Side-chain replacements in a nanobody designed against CTO1 family protein C17G9.12c

The target is CTO1 family protein C17G9.12c from Schizosaccharomyces pombe.

Target sequence: MLYIVDFDETITTYDTIHLLAEAVNKPEEWSVISDKYWQEYLAWREALPHSTTLTSYLPLLGGSRYLEEASIKRIEKSQYFSGLSEGALDNIVQLITLRAGFVEFINALVPDLRVSKTIFHVLSVNWSARVIEQTLLHHTDLTADLLCVHANDFDFDTSTNTTNGRILARNASSLLMNSTDKVREFRRIVQTDAVSSPLNVVYIGDSPTDFGCLQISPISILMRSNQKYYDILSRFEDVQLVDISEFPVQKAVPGKKIIYTCSDWCAIQKAFLA

Starting nanobody, numbered sequentially along the chain: EVQLVESGGGLVQPGGSLRLSCAASGFTVSSNYMSWVRQAPGKGLEWIGRIYTSGSTSYNPSLKSLVTISRDNSKNTLYLQMNSLRAEDTATYYCARSQWRYIGSDYWGQGTTVTVSS

Predicted complex (target, then binder):
Amino acid sequence: MLYIVDFDETITTYDTIHLLAEAVNKPEEWSVISDKYWQEYLAWREALPHSTTLTSYLPLLGGSRYLEEASIKRIEKSQYFSGLSEGALDNIVQLITLRAGFVEFINALVPDLRVSKTIFHVLSVNWSARVIEQTLLHHTDLTADLLCVHANDFDFDTSTNTTNGRILARNASSLLMNSTDKVREFRRIVQTDAVSSPLNVVYIGDSPTDFGCLQISPISILMRSNQKYYDILSRFEDVQLVDISEFPVQKAVPGKKIIYTCSDWCAIQKAFLA
Amino acid sequence: EVQLVESGGGLVQPGGSLRLSCAASGFTVSSNYMSWVRQAPGKGLEWIGRIYTSGSTSYNPSLKSLVTISRDNSKNTLYLQMNSLRAEDTATYYCARSQWRYIGSDYWGQGTTVTVSS
């Protein structure tokens, strides 16, 4: 099994990106950046046309690229994330809680990971691959050689051992900002690992940034972090939502993508590792 | 279940004041970025202001002298104080959980209507 998994609100209980901004502790500077993004987001959200299918919705989500790029440029120009130590980033790990059953699931997977019977990747729009890695290494039996994180990361000045204010792609061809970027990197991961091993592919995510990967993955799981996202998907004519307890469905409805749903990792473990 | 319920709207005369409330359930207001947004009839959404987890506030510059955002953490409630109201302040007023970015973290109440008329 090739697992490709979102981080925020899929592995973690809550979104963690705001913790990065709070670690800098410059709330007035942050409000200038964050408020501008929020205003641009409001305008974009209001202009979204109605969609009846996931297939037609995904290009609209991709249309957010310009405001995501503008936000990253404002962050870099302001130098907001300049001067963070590795220790400052590692302290954020202590503030992160993991969704129920994840630690048990991943620790049960470790023996198969060591012998390459299964593969585990994280695919995230988060800004710190380091925080993702340290969270997983700190809370689980994973070792660095068993884990691959595809996300953004802070660039470091090697002379000071602090961040230099830039956000760069890590284990990705370019920055990961939206659903389209996640699909690009999902395909790259599958092409590399599917050539090496004939594994079934599972994508697990919770939010609109995952919807592209949920559409194209052979096995797709929506982690129910937010009823809004479930409701969005449930209205699409080309989607069938199925509780993970019914995995695997024997008869798919023609013309519909099956997306399994669950609320925790205990349900995934029962379906896949039992 | 995340829920946001706005209240305190109604008819007010020009020059009057109102305080709007937003009662939150299913999450902690003080652990999230919270916003007030309004929509005048036939107009687009207009951002009013935001309160951060630190308690710091920021406002739309055009409204800054007329509005104040506060919260009561013991009641898990967000407030919008509006003063010196004008006819152009007639709108539906929404509170929103706007923690971060478009990646779907925004959650909205149903709104409360304010009408400023003599």

All structures and changes in binding described here are computational predictions, not laboratory measurements.

The first candidate, R50T/Y102H/D106W, ranks far worse than the starting design, which remains the incumbent. Originally, R50 in CDR2 hydrogen-bonds to target S34 and lies against W38. In CDR3, Y102 only grazes the target, while D106 forms salt bridges with target R45 and K228 and a hydrogen bond with Y41. Removing the charged residues plausibly costs the most, but the candidate has no reliable pose and the replacements cannot be separated.

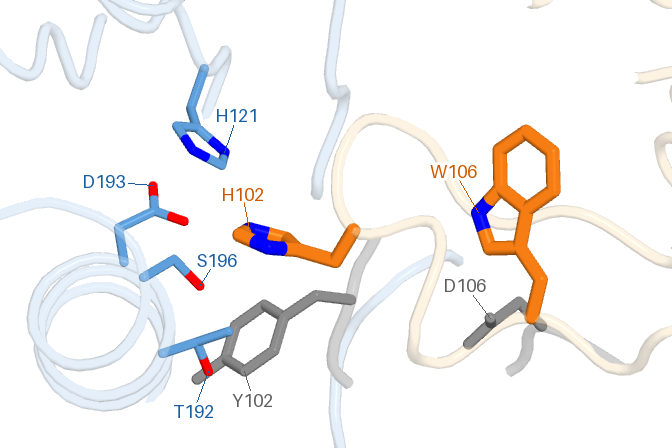
Y102H and D106W with target H121, T192, D193 and S196, the old binder laid onto the new pose, showing old side chains in gray, new ones in orange and target residues in blue. In every panel, a dashed line is a polar contact in that particular model; the text follows the consensus of the predictions, so the two can differ.

R101L/Y102R/I103T, all in CDR3, comes out slightly ahead in the prediction and becomes the incumbent. L101 keeps the contact with target W127 and adds I17. R102 forms salt bridges with target E9, D15 and D206, an acidic cluster well suited to arginine, and hydrogen-bonds to S207. Where isoleucine made little contact, T103 rests against target W44 and hydrogen-bonds to S64 and E68. Any of these could supply the gain.

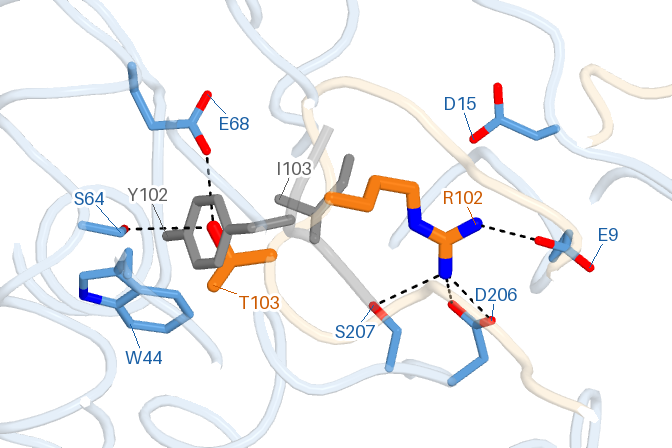
Y102R and I103T with target E9, D15, W44, S64, E68 and D206, the old binder laid onto the new pose.

With N32H/Q99H/L101Y, predicted binding is far weaker. In the incumbent, N32 in CDR1 has no consistent target contact, Q99 in CDR3 lies against target D15, and L101 meets target I17 and W127. The candidate cannot be placed with confidence, so its contacts do not identify a cause.

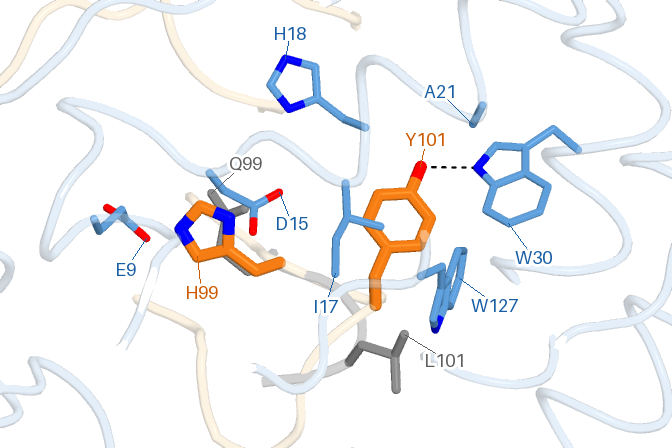
L101Y and Q99H with target E9, D15, I17, H18 and W127.

L101Y/S105K also falls far behind in the prediction. In CDR3, S105 has a backbone hydrogen bond with target Y229, and lysine brings a long, charged side chain to that site, while tyrosine enlarges position 101. No dependable pose emerges, and this comparison alone cannot assign the loss.

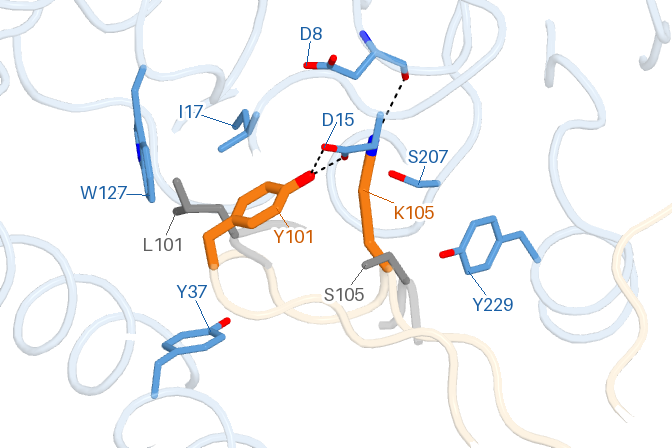
L101Y and S105K with target D15, I17, W127 and Y229.

W100I probably lowers predicted affinity and is not kept. The CDR3 tryptophan lies among target W30, I33, S34, Y37, I75 and W127, whereas isoleucine reaches only W30, S34 and Y37. The hydrogen bond from binder R50 to target S34 also disappears. This largely hydrophobic patch appears to suit a broad ring better than a short, branched chain.

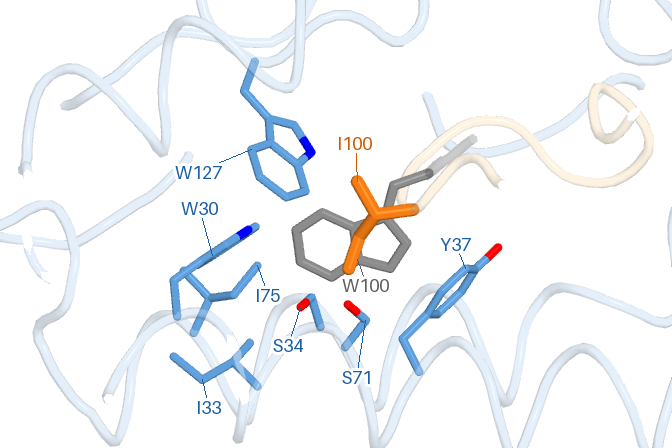
W100I with target W30, I33, S34, Y37, I75 and W127.

L101Y alone ranks slightly better and is carried forward. Tyrosine touches target I17 and W127 just as leucine does, so the contacts do not explain the gain. The result suggests that the earlier large losses stem from N32H/Q99H and S105K, by themselves or in combination with the tyrosine.

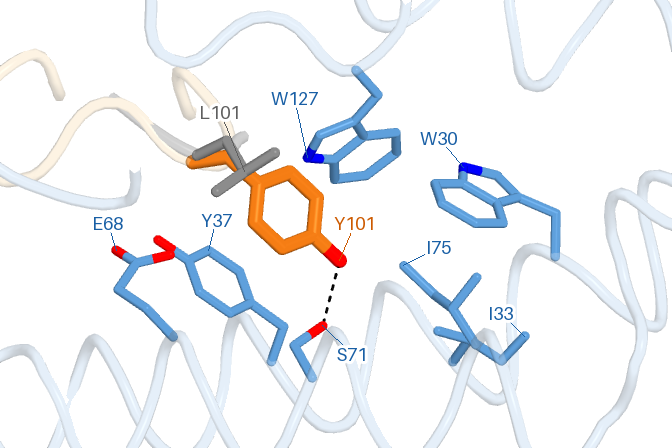
L101Y with target W30, Y37, E68, S71 and W127.

T103M is expected to reduce affinity sharply. Threonine sits against target W44 and hydrogen-bonds to S64 and E68. Methionine is longer and has no hydroxyl, so crowding or lost hydrogen bonds could be responsible, although the new pose is too uncertain to show either.

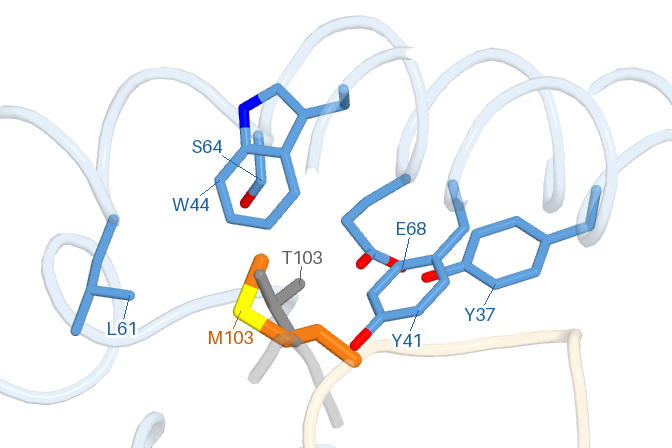
T103M with target Y41, W44, S64 and E68.

At the same position, T103Y probably ranks worse, and threonine stays. Tyrosine gives up target W44, S64 and E68 and lies against N178 and T209. A hydroxyl is apparently not enough when it sits at the end of a large, rigid ring.

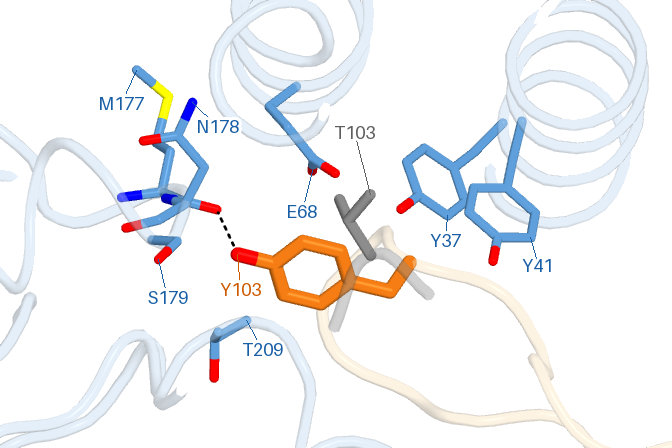
T103Y with target Y41, E68, N178 and T209.

Predicted affinity is slightly higher with S56R, which joins the incumbent. The CDR2 serine only brushes target P27, whereas arginine extends along P27 and E28 and hydrogen-bonds to S31. Its length and charge seem to suit this partly acidic stretch of helix. Nearby, binder R50 gains a salt bridge with target D35, while binder Y52 loses contact with target W30.

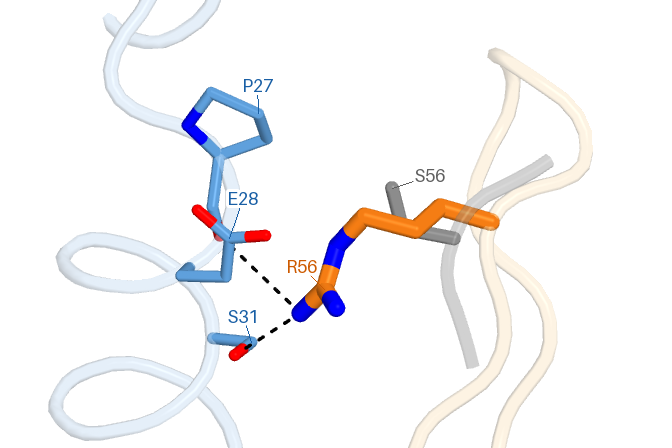
S56R with target P27, E28 and S31.

R56S/S98H comes out far behind in the prediction. Restoring S56 gives up the arginine's contacts but undoes only a slight gain, which points to S98H in CDR3. Serine there touches target W38, and histidine also meets Y37 and Y41. Neighboring contacts rearrange, with binder Y101 losing a hydrogen bond to target D15. The ring may displace the loop despite touching more of the target.

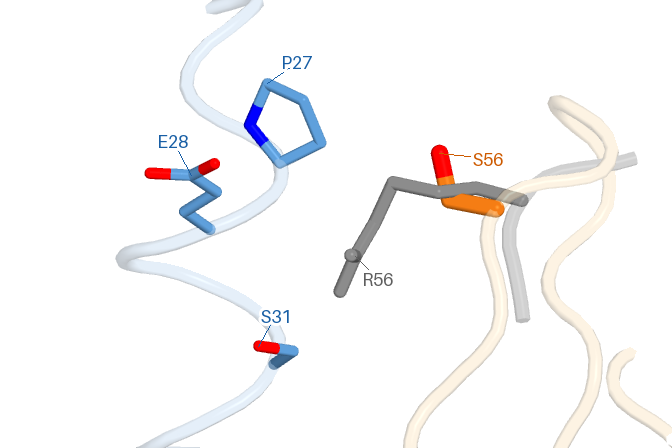
R56S with target P27, E28 and S31.

Predicted binding is also far weaker for S35H/R56S. In CDR1, S35 both touches and hydrogen-bonds to target W38. Since the reversion at 56 costs little by itself, S35H is the likely cause. There may be no room for a ring beside target W38, though the candidate yields no trustworthy pose to confirm this.

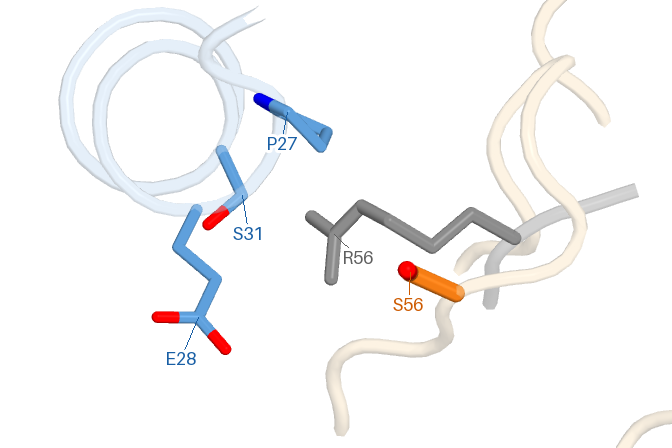
R56S with target P27, E28 and S31.

R56S/Y101M ranks slightly worse. In the incumbent's model, Y101 hydrogen-bonds to target D15 and touches I17 and V125, while methionine lies against target E68 and W127. S56 makes no lasting contact. Losing the arginine could account for a decline of this size, so methionine itself may matter little.

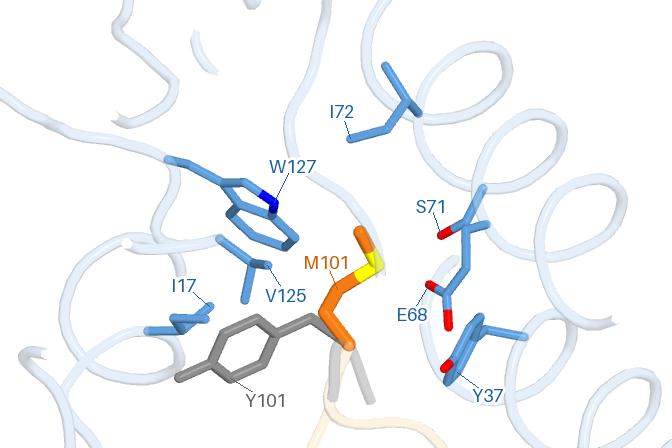
Y101M with target I17, E68, V125 and W127.

R56S/W100Y/Y101W is expected to enhance affinity slightly and becomes the incumbent. Y100 keeps the contacts with target W30 and W127, exchanges I17 and H18 for S34 and Y37, and hydrogen-bonds to S71. W101 lies against target I17 and W127, without the tyrosine's bond to D15. The swapped aromatics seem to fit well enough to outweigh the lost R56 contacts, but neither can be credited alone.

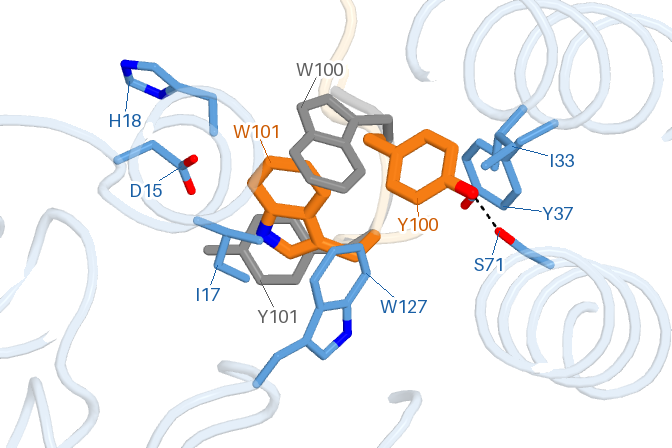
Y101W and W100Y with target D15, I17, H18, Y37, S71 and W127.

W101S leaves predicted affinity about the same, and the incumbent retains tryptophan. Serine loses target I17, still touches W127 and has a backbone hydrogen bond with Y37. That so small a residue serves about equally well suggests that bulk at 101 is dispensable in this setting.

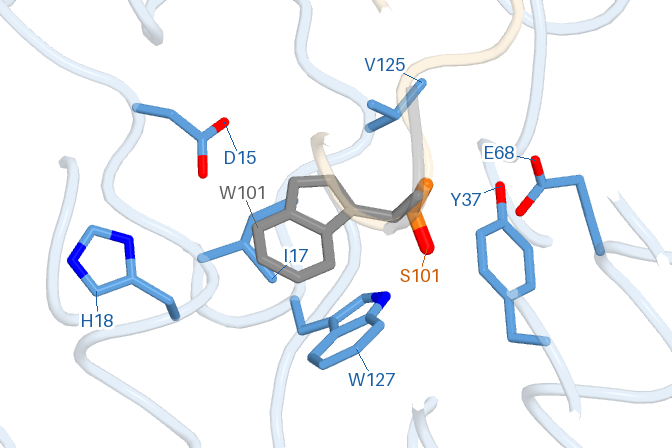
W101S with target I17, Y37 and W127.

T53S/Y100W/W101Y comes out behind in the prediction. In CDR2, serine keeps the hydrogen bond to target E22 but loses threonine's packing against it. W100 lacks the tyrosine's bond to target S71, while Y101 regains its bond to target D15. The aromatic reversions alone would recreate an earlier, lower-ranked design, so the effect of T53S is unclear.

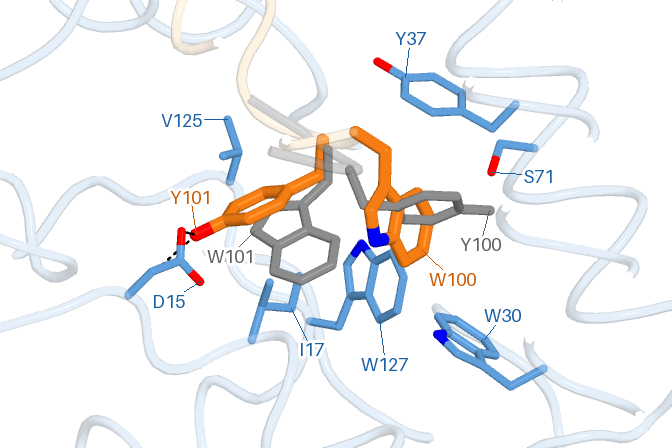
W101Y and Y100W with target D15, I17, W30, Y37, S71 and W127.

For S54R/Y100W/W101Y, predicted affinity is again lower. S54 in CDR2 scarcely reaches target P27, whereas arginine meets target E22 and hydrogen-bonds to N25. The aromatic pair once more trades the bond with target S71 for one with D15. Any benefit from R54 appears too small to offset the reversions.

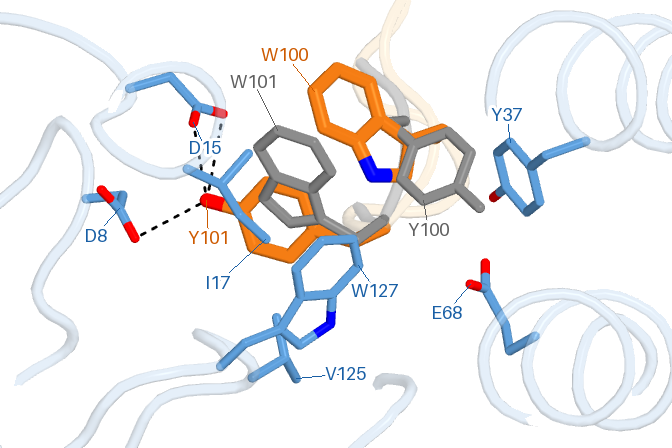
W101Y and Y100W with target D15, I17, Y37, V125 and W127.

Q99P/Y100W/W101Y likewise ranks worse. Position 99 moves from target D15 to W38 and Y41, and binder R102 loses its links to target D206 and S207, perhaps because proline constrains the loop. However, the aromatic reversions and the missing bond to target S71 are shared with the previous two candidates, which suggests a common cause and a preference for Y100 with W101.

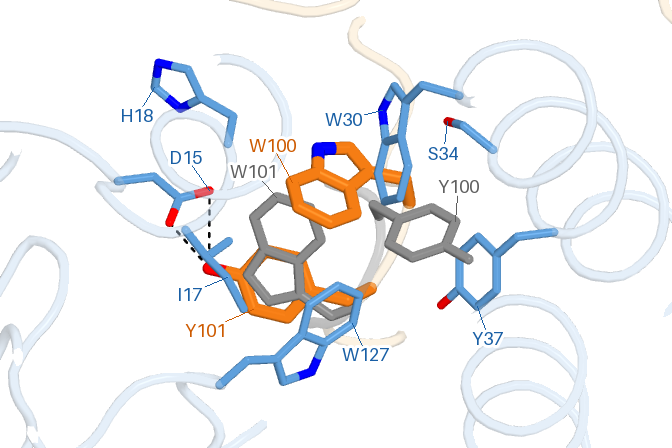
W101Y and Y100W with target D15, I17, H18, W30 and W127.

S54K/S56R gives stronger predicted binding and becomes the incumbent. Both serines were barely in reach of target P27. R56 now lies along target P27 and E28, forms a salt bridge with E28 and hydrogen-bonds to S31, while K54 only skims target E22. Binder R50 regains its salt bridge with target D35, and binder W101 bonds to the backbone of target V125. The contacts and the earlier S56R result favor arginine as the main contributor, although lysine's share is untested.

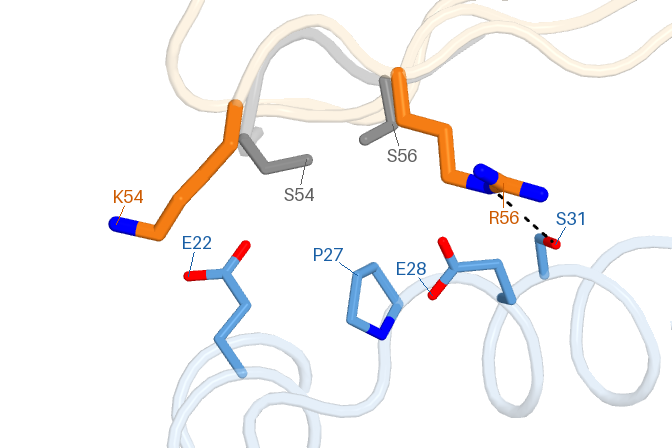
S56R and S54K with target E22, P27, E28 and S31.

T103Q is expected to reduce affinity and is not adopted. Glutamine keeps the contact with target W44 and hydrogen-bonds to S64 and the L61 backbone, but loses threonine's contact with Y41 and bond to E68. Farther away, binder T53 loses its bond to target E22. As with methionine and tyrosine, the side chain may be too long for the site.

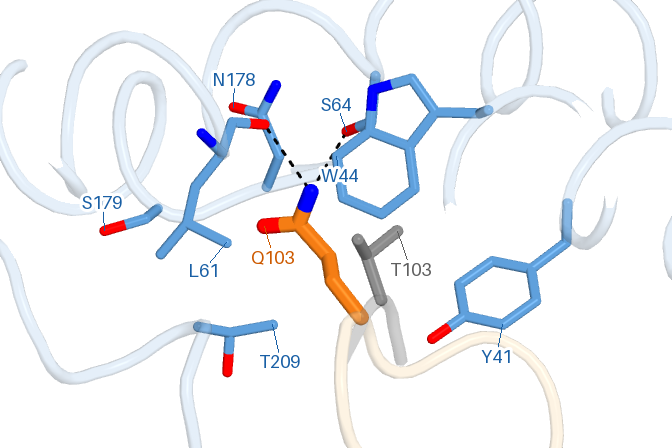
T103Q with target Y41, W44, L61 and S64.

The best design overall carries S54K/S56R/W100Y/R101W/Y102R/I103T. It ranks far better than the starting nanobody, and its interface is predicted with confidence.

Final sequence: EVQLVESGGGLVQPGGSLRLSCAASGFTVSSNYMSWVRQAPGKGLEWIGRIYTKGRTSYNPSLKSLVTISRDNSKNTLYLQMNSLRAEDTATYYCARSQYWRTGSDYWGQGTTVTVSS

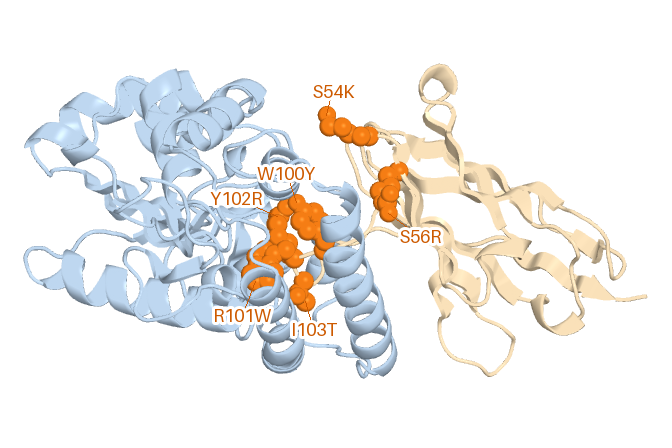
The whole final complex, with the target in pale blue, the binder in pale orange and side chains that differ from the start as orange spheres.

The predictions favor a binder that preserves its broad contact with the target's helical surface from W30 to E46. Binder S35, W47, R50, S98, D106 and W108 surround target W38, and binder V37, W47 and W108 cover target L42. Charge is matched by binder R50 at target D35 and by binder D106 at target R45 and K228. These residues are present from the start and none is replaced alone, so their individual importance is mostly inferred from contacts.

In CDR3, the predictions favor an aromatic residue at 100 against target W30, Y37 and W127, preferably tyrosine alongside W101, although 101 tolerates even serine. Arginine at 102 complements target E9, D15 and D206, though its effect is never isolated. Position 103 appears to need a short, polar side chain near target W44, S64 and E68, with threonine the best of those tried. In CDR2, arginine at 56 is favored against target P27, E28 and S31, and lysine at 54 is compatible with it.

The predictions disfavor histidine in place of the small serines at 35 and 98, longer side chains at 103, and probably isoleucine at 100. S105K, N32H/Q99H and R50T/Y102H/D106W are also best avoided, since each appears in a candidate with far weaker predicted binding.